Shaping a minibinder against a bacterial repressor

The starting design is a helical minibinder of 66 residues, and it has no well-defined position on its target, the HTH-type transcriptional repressor of iron proteins A from Gammaproteobacteria. All structures and changes in binding described here are computed predictions, not experimental observations.

Target: MPGADRPTADFPVQQTYLPTSQDKFLGPVLQALERCPADNTSLAVWASKVYTTERTLSRRCQQELGMSFSEWRQRLRFLHALSLLEQGKTVQDVALDVGYSSLPRLL

Starting design: QDEETEARFIRWLSKTRIALRAVRRDGLNVDEARRLVRSLFKGDEGDRQAQIAAEDAIEFLARIIQ

The two are predicted to dock like this:
């Protein structure tokens, strides 16, 4: 917490906002996304990688996380984006770093 | 779909950056920070999950700085 920047991944709010899972199918997917939040791999492709079906993996997301895969990935990206914003990066740079390609439209 | 998701995320980033700067620059307490975030996200139901995340992160930051 001192004057040096720190990752927001250690924010206490993360424990209530971004749930985790030890599920044998879902766990490895979540761990891979935590290492690479910008990964845009679809749920169907993830299901193949962990030797199950998209339907099964989607059900596990609801059971274990209480939300869809897309919602979980978006929350993960929000947490990483908070850390990058605290480092002083621009909105444009943050969006690119977490996996979005569009430039922001300022209002 | 992907365009709407990106647009929602970009709006979240812009609003959150405004709140972060206000907390750091103006020394907002937790209540002030919470009110600012709620005001920035008012009227956009599609941003509710992002609003919750922004409120929690900003309140945490405000508590530590204060």
């Amino acid at each position: 917490m001192p004057g040096a920047d720190r990752p927001t991944a250690d924010f206490p709010v993360q424990q209530t906002y971004l749930p985790t899972s030890q599920d044998k199918f879902l766990g490895p997917v979540l761990q891979a996304l935590e290492r690479c939040p910008a990964d845009n791999t679809s749920l169907a492709v993830w299901a193949s990688k962990v030797y199950t079906t998209e339907r099964t993996l989607s059900r596990r997301c609801q059971q274990e996380l209480g939300m869809s895969f897309s919602e979980w990935r978006q929350r993960l990206r929000f947490l990483h984006a908070l850390s990058l914003l605290e480092q002083g990066k621009t909105v444009q740079d943050v969006a690119l770093d977490v996996g979005y390609s569009s430039l922001p439209r300022l209002l | 779909q992907d365009e709407e998701t990106e647009a929602r995320f970009i709006r979240w980033l812009s609003k959150t950056r405004i709140a972060l700067r206000a907390v750091r620059r103006d020394g907002l307490n937790v209540d002030e920070a919470r009110r600012l975030v709620r005001s920035l996200f008012k009227g956009d139901e599609g941003d509710r999950q992002a609003q919750i995340a922004a409120e929690d992160a900003i309140e945490f930051l405000a508590r530590i700085i204060q």

Each mutant is made from the best design so far, the template, and compared with it. Residues belong to the binder unless they are marked as the target's.

We begin with E6W/A50L, which puts larger hydrophobic side chains on helices 1 and 3. As long as the template has no settled pose, the old residues have no contacts we can assign. Predicted affinity is lower. The mutant has no settled pose either, so contacts cannot explain the loss.

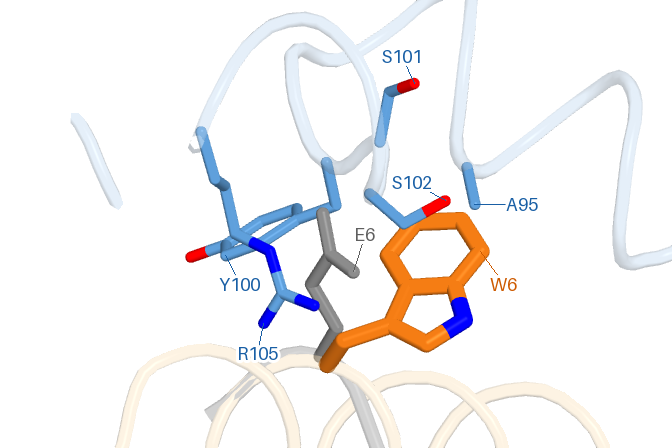
E6W near target A95, Y100 and S102, with the old side chain in gray, the new one in orange and target residues in blue. Only one of the repeated predictions is pictured each time, with dashes for its possible hydrogen bonds; some don't hold up in repeat predictions, and the text doesn't count them.

L13S/S14W/A57F swaps a leucine on helix 1 for a small polar residue and adds an aromatic ring to each of helices 1 and 3. It is predicted to bind worse, and its placement stays uncertain. Losing the leucine may remove useful hydrophobic surface.

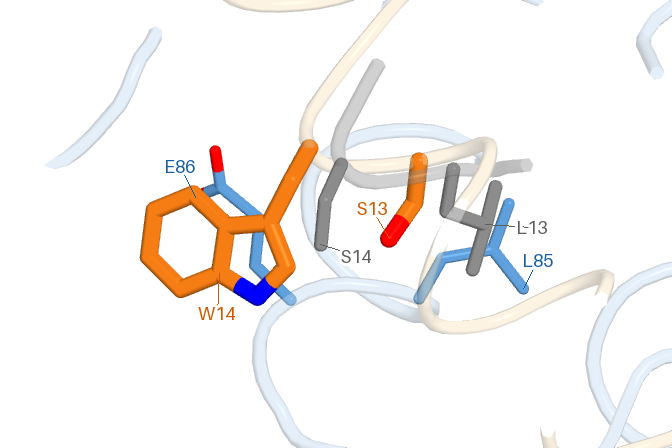
L13S and S14W with target L85 and E86.

E6M/L13I/F60A removes a charge, moves the branch point of side chain 13 and takes a ring off helix 3. Predicted affinity is again lower. No clear pose emerges, and we cannot tell which mutation is responsible.

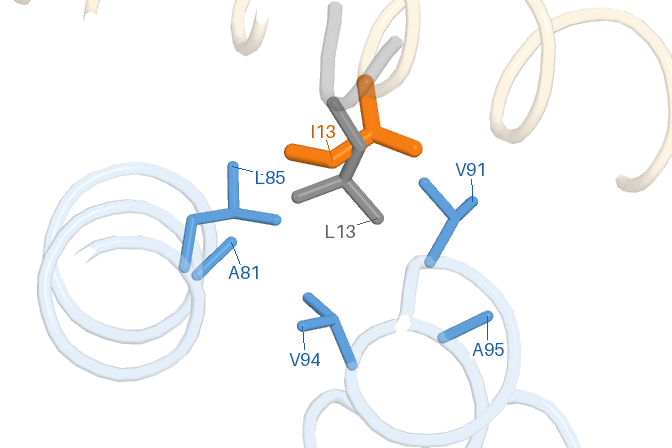
L13I among target A81, L85, V91 and V94.

R17V/A57E/F60L removes a positive charge from helix 1, while helix 3 gains a negative charge and loses a ring. This mutant is predicted to bind worse, with no dependable contacts to show why.

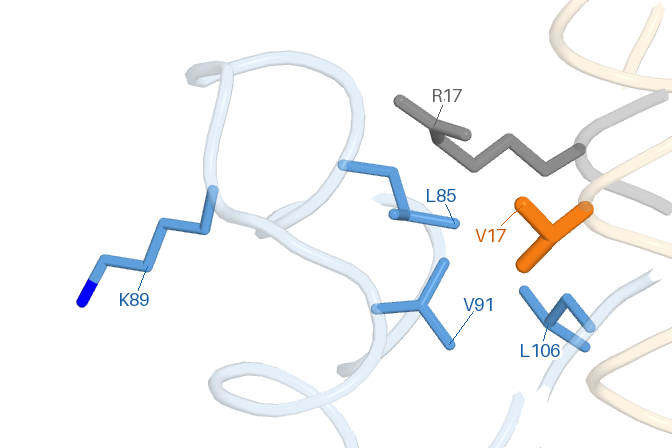
R17V near target L85, K89 and V91.

R24Y/A53L/L61N trades an arginine on helix 1 for tyrosine and, on helix 3, enlarges an alanine and makes a leucine position polar. The result is lower predicted affinity. The binder still finds no definite site, so the cause remains open.

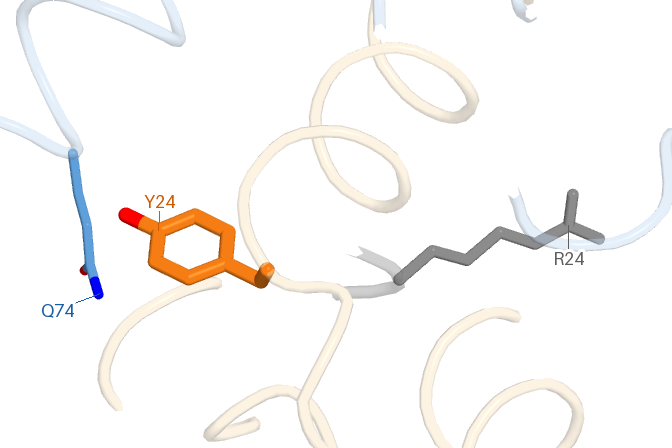
R24Y with target Q74.

R17A/I64V shortens one side chain on helix 1 and another near the end of helix 3. It is predicted to bind better and becomes the template. The binder now has a defined pose, with A17 against target L85 and V64 making no lasting contact. A small nonpolar group plausibly suits that leucine better than a long, charged arginine. The two mutations are not tested apart, however, and valine at 17 brought no gain when combined with A57E/F60L.

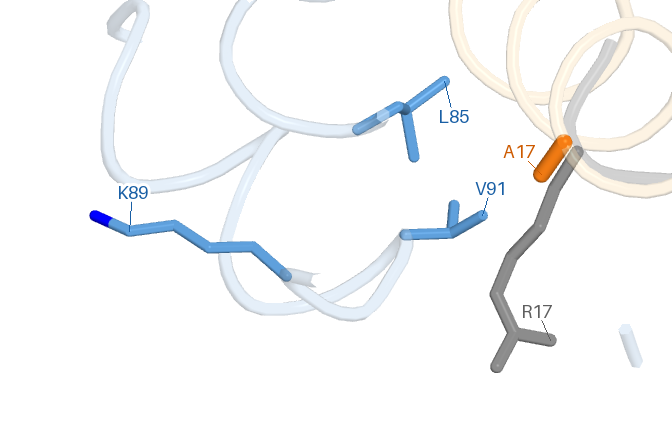
R17A near target L85, K89 and V91.

E6R/I10V changes two residues on helix 1, where E6 lies against target Y100 and I10 against target P104, both in a loop. Predicted affinity is far lower, and the defined pose is lost. Either the charge reversal or the shorter hydrophobic side chain could loosen the fit to this loop.

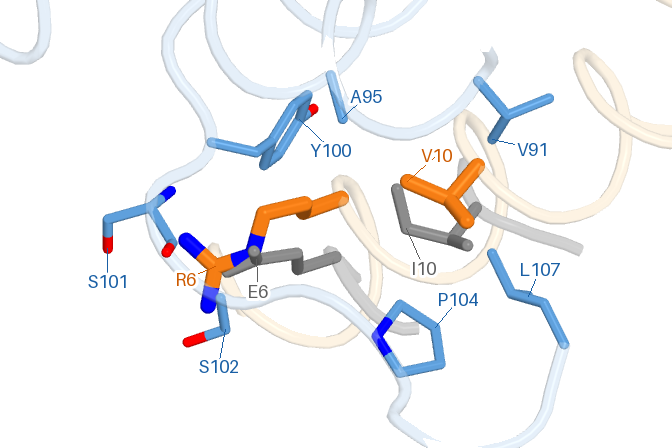
E6R and I10V near target A95, Y100, S102 and P104.

E6R/L20E pairs the same reversal with a change at L20, farther along helix 1, which touches target L85 and E86. This mutant is predicted to bind much worse and cannot be placed reliably. Glutamate would be a poor neighbor for both a leucine and another glutamate. E6R is also suspect, since it appears in both of these large losses, but it is not tested alone.

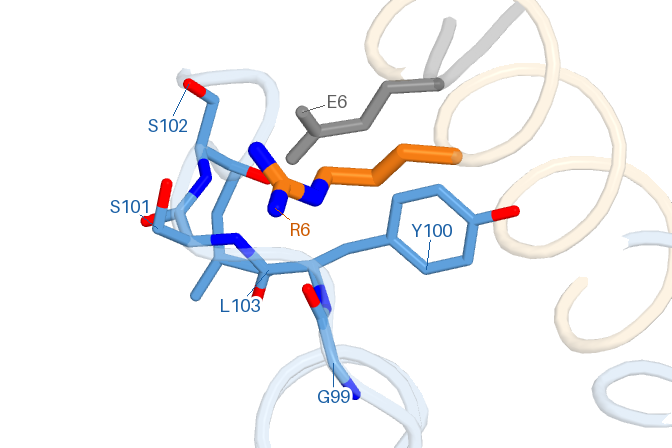
E6R beside target Y100, S102 and L103.

F9I is a single mutation on helix 1, where the phenylalanine contacts target Q74, R77, F78, V98 and Y100. Predicted affinity is far lower, and the pose becomes uncertain. Here one position clearly carries the effect. Isoleucine is hydrophobic too, so the site probably needs the reach and flat face of a ring to meet target F78 and Y100.

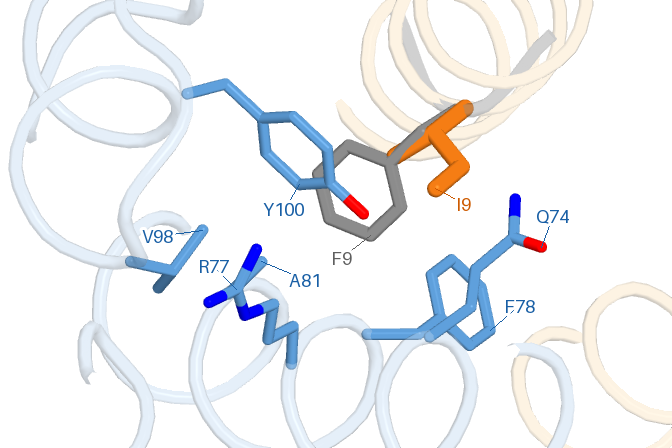
F9I among target R77, F78, V98 and Y100.

F9N/L13F changes that same ring together with L13, which sits one turn away on target A81, L85, V91 and V94. The mutant is predicted to bind far worse, with no settled pose. Asparagine is likely too small and polar to stand in for F9, and a ring at 13 may crowd a patch that leucine already fills.

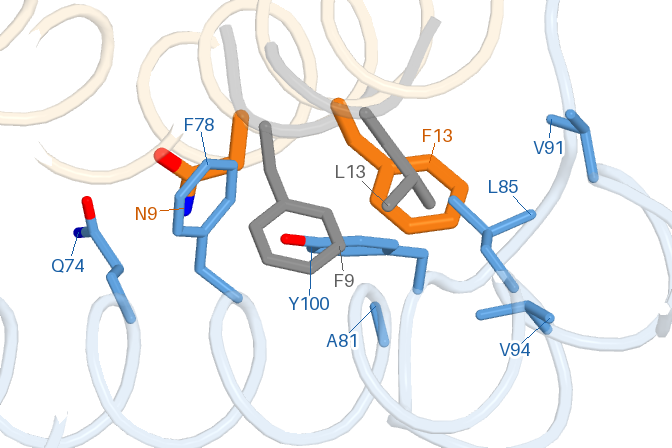
F9N and L13F with target F78, A81, L85, V94 and Y100.

I10M/S14L/A57Y alters I10, which touches target P104, S14, which grazes target V91, and A57 on helix 3, which meets target F11. Predicted affinity is lower. The new contacts cannot be read with confidence, though the longer or bulkier side chains may hold the helices away from the surface.

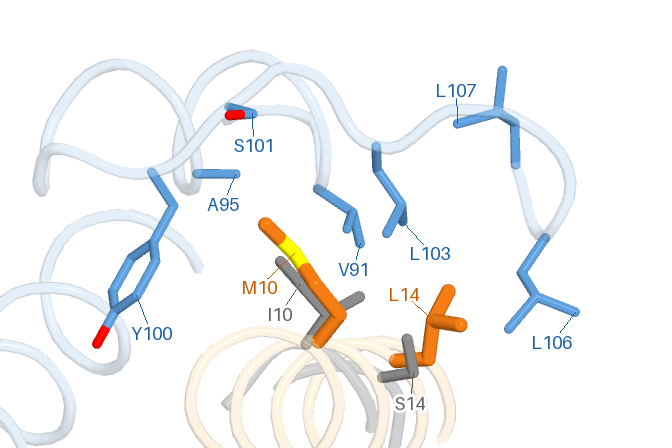
I10M and S14L near target V91, A95, L103 and L106.

F9D/S14T/L61A replaces the ring beside target F78 and Y100, adds a methyl group near target V91 and trims a helix 3 leucine that rests on target E86. Predicted affinity is much lower, and no clear pose remains. Burying a carboxylate in place of F9 is the likeliest cost, although the other mutations may contribute.

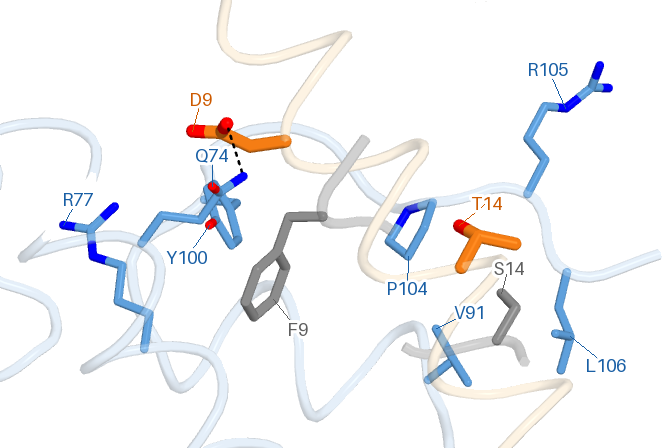
F9D and S14T with target Q74, R77, V91 and Y100.

In R24K/A50W, the old arginine lies against target E86, forming a salt bridge to its side chain and a hydrogen bond to its backbone, while A50 only brushes target Y17 and F78. The mutant is predicted to bind worse, and its position is unresolved. Lysine keeps the charge but may miss arginine's hydrogen-bonding geometry, or the tryptophan may lack room.

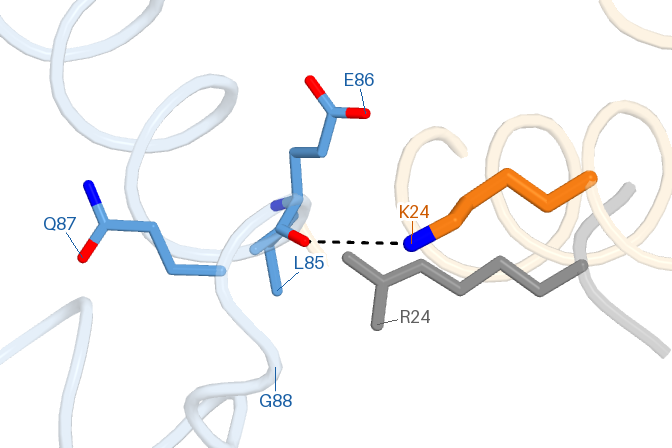
R24K beside target L85, E86 and Q87.

W12Y replaces a helix 1 tryptophan that rests on target Q74 and F78. Predicted affinity is far higher, and this mutant becomes the template. Y12 keeps the contact with target F78, and the binder shifts. R48 gains a salt bridge to target E71, D56 gains one to target R75, and I52 packs against that same arginine. Meanwhile L20 and R24 stop packing against target E86, and A53 leaves target Y17. The smaller ring probably lets helix 3 settle against the target's charged residues, so much of the benefit may arise away from the mutation itself.

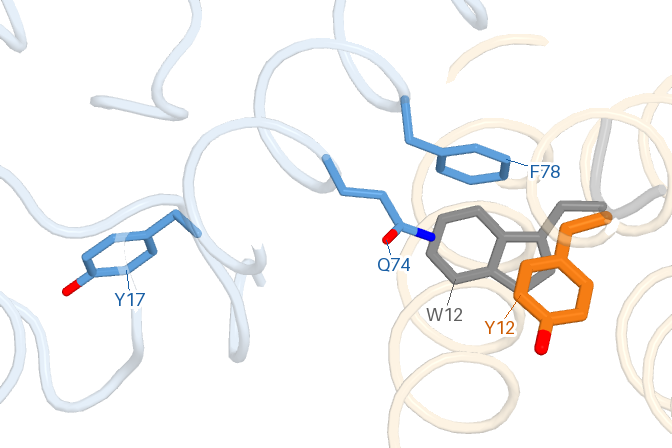
W12Y with target Y17, Q74 and F78.

F9Q/L13V/V64H acts on the shifted interface, where F9 contacts target R77, F78, A81, V98 and Y100, L13 contacts target F78, A81, V91 and V94, and V64 now reaches target E86. It is predicted to bind far worse and loses its defined pose. A polar residue at 9 and a shorter one at 13 probably leave the hydrophobic center poorly filled. The histidine's share is unknown.

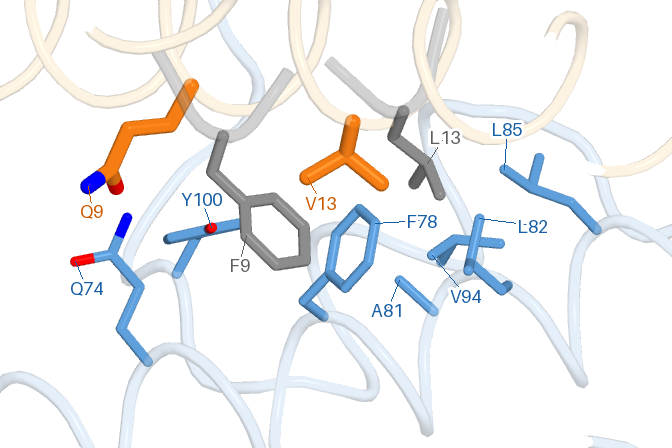
F9Q and L13V among target F78, A81, V94 and Y100.

A53F enlarges a helix 3 alanine that touches target F78. Predicted affinity is essentially unchanged, so the template stays. F53 reaches target Q74, R75 and F78, T5 gains a backbone hydrogen bond with target Q74, and F9 also meets that glutamine. Y12, however, loses target F78. The gains and the loss may cancel, a reminder that added contacts need not raise predicted affinity.

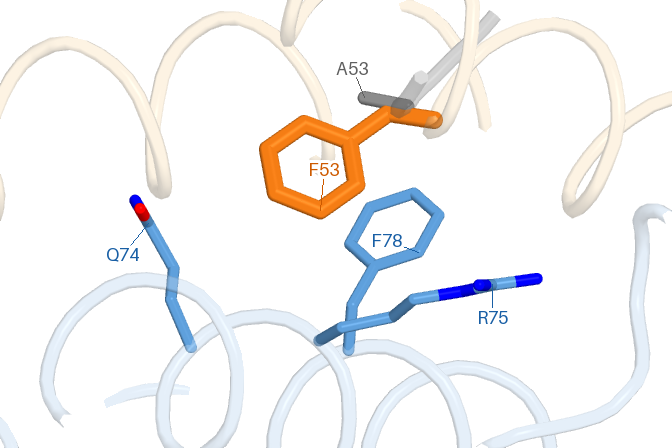
A53F beside target Q74, R75 and F78.

F9W/Y12F enlarges the ring lodged among target R77, F78, A81, V98 and Y100, and removes the hydroxyl from the tyrosine on target F78. The mutant is predicted to bind worse. In a shifted pose, W9 touches only target Q74 and F78, while F12 stays on target F78. I10 picks up target Y100, but E6 loses its hydrogen bond to target S102. Tryptophan seems too large to sit where phenylalanine does, though the missing hydroxyl may matter as well.

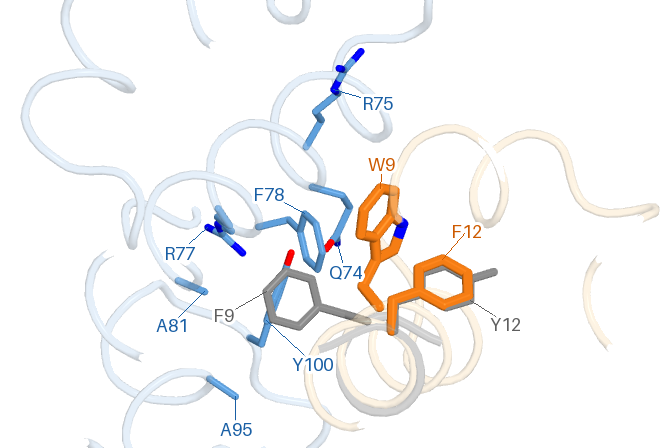
F9W and Y12F with target Q74, R77, F78 and Y100.

A53F/E55A/A57S changes only helix 3, where A53 touches target F78, E55 has no steady partner and A57 lightly contacts target F78 and L82. Predicted affinity is higher, and all three mutations are kept. F53 again meets target Q74, R75 and F78, A55 grazes target Q14, and S57 keeps alanine's light contacts. The pose shifts, bringing T5 onto target Q74, while Y12 leaves target F78 and R48 loses its salt bridge to target E71. Since A53F alone is neutral, the gain appears to need E55A, A57S or both, possibly together with the ring. Their faint contacts do not explain it.

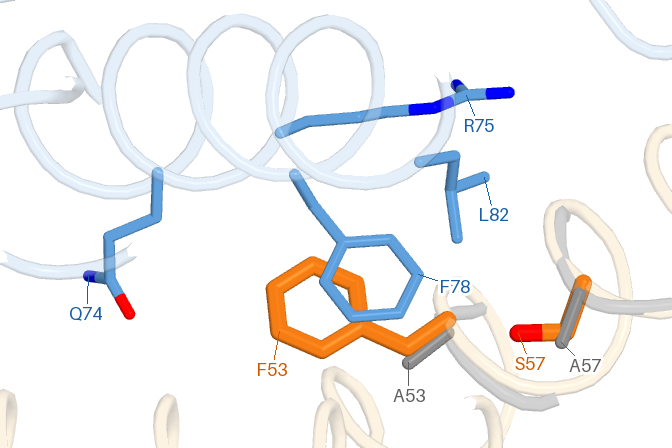
A53F and A57S near target Q74, R75, F78 and L82.

This template is the best design overall. It carries W12Y/R17A/A53F/E55A/A57S/I64V, has a confidently modelled interface and is predicted to bind far better than the starting design.

Final design: QDEETEARFIRYLSKTAIALRAVRRDGLNVDEARRLVRSLFKGDEGDRQAQIFAADSIEFLARVIQ

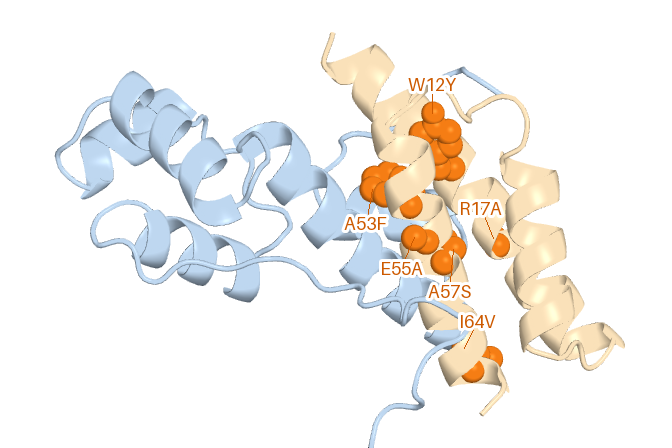
The whole final complex, with the target in pale blue, the binder in pale orange and side chains that differ from the start as orange spheres.

The predictions favor a binder that lays helix 1 along the hydrophobic surface formed by target F78, A81, L85, V91, V94 and V98. The clearest preferences, each from a single mutation, are phenylalanine over isoleucine at 9 and tyrosine over tryptophan at 12. Leucine at 13 fills the center beside F9, with the nonpolar I10, A17 and L20 around it. At either end, polar side chains form hydrogen bonds to the target backbone, E6 to target S102 and R24 to target E86. On helix 3, the favored design offers an acidic D56 to target R75, hydrophobic I52 and F53 alongside that arginine, F60 against target L82 and E86, and V64 against target E86.

The predictions argue against aliphatic, polar, charged or oversized replacements for F9. They also disfavor mutants that replace L13, put arginine at 6 or put glutamate at 20, although apart from F9I these warnings all rest on combined mutations. Extra bulk is no dependable route to higher predicted affinity here. The favored designs keep the central hydrophobic residues and carry smaller side chains at 12 and 17, which probably lets both helices settle onto the target.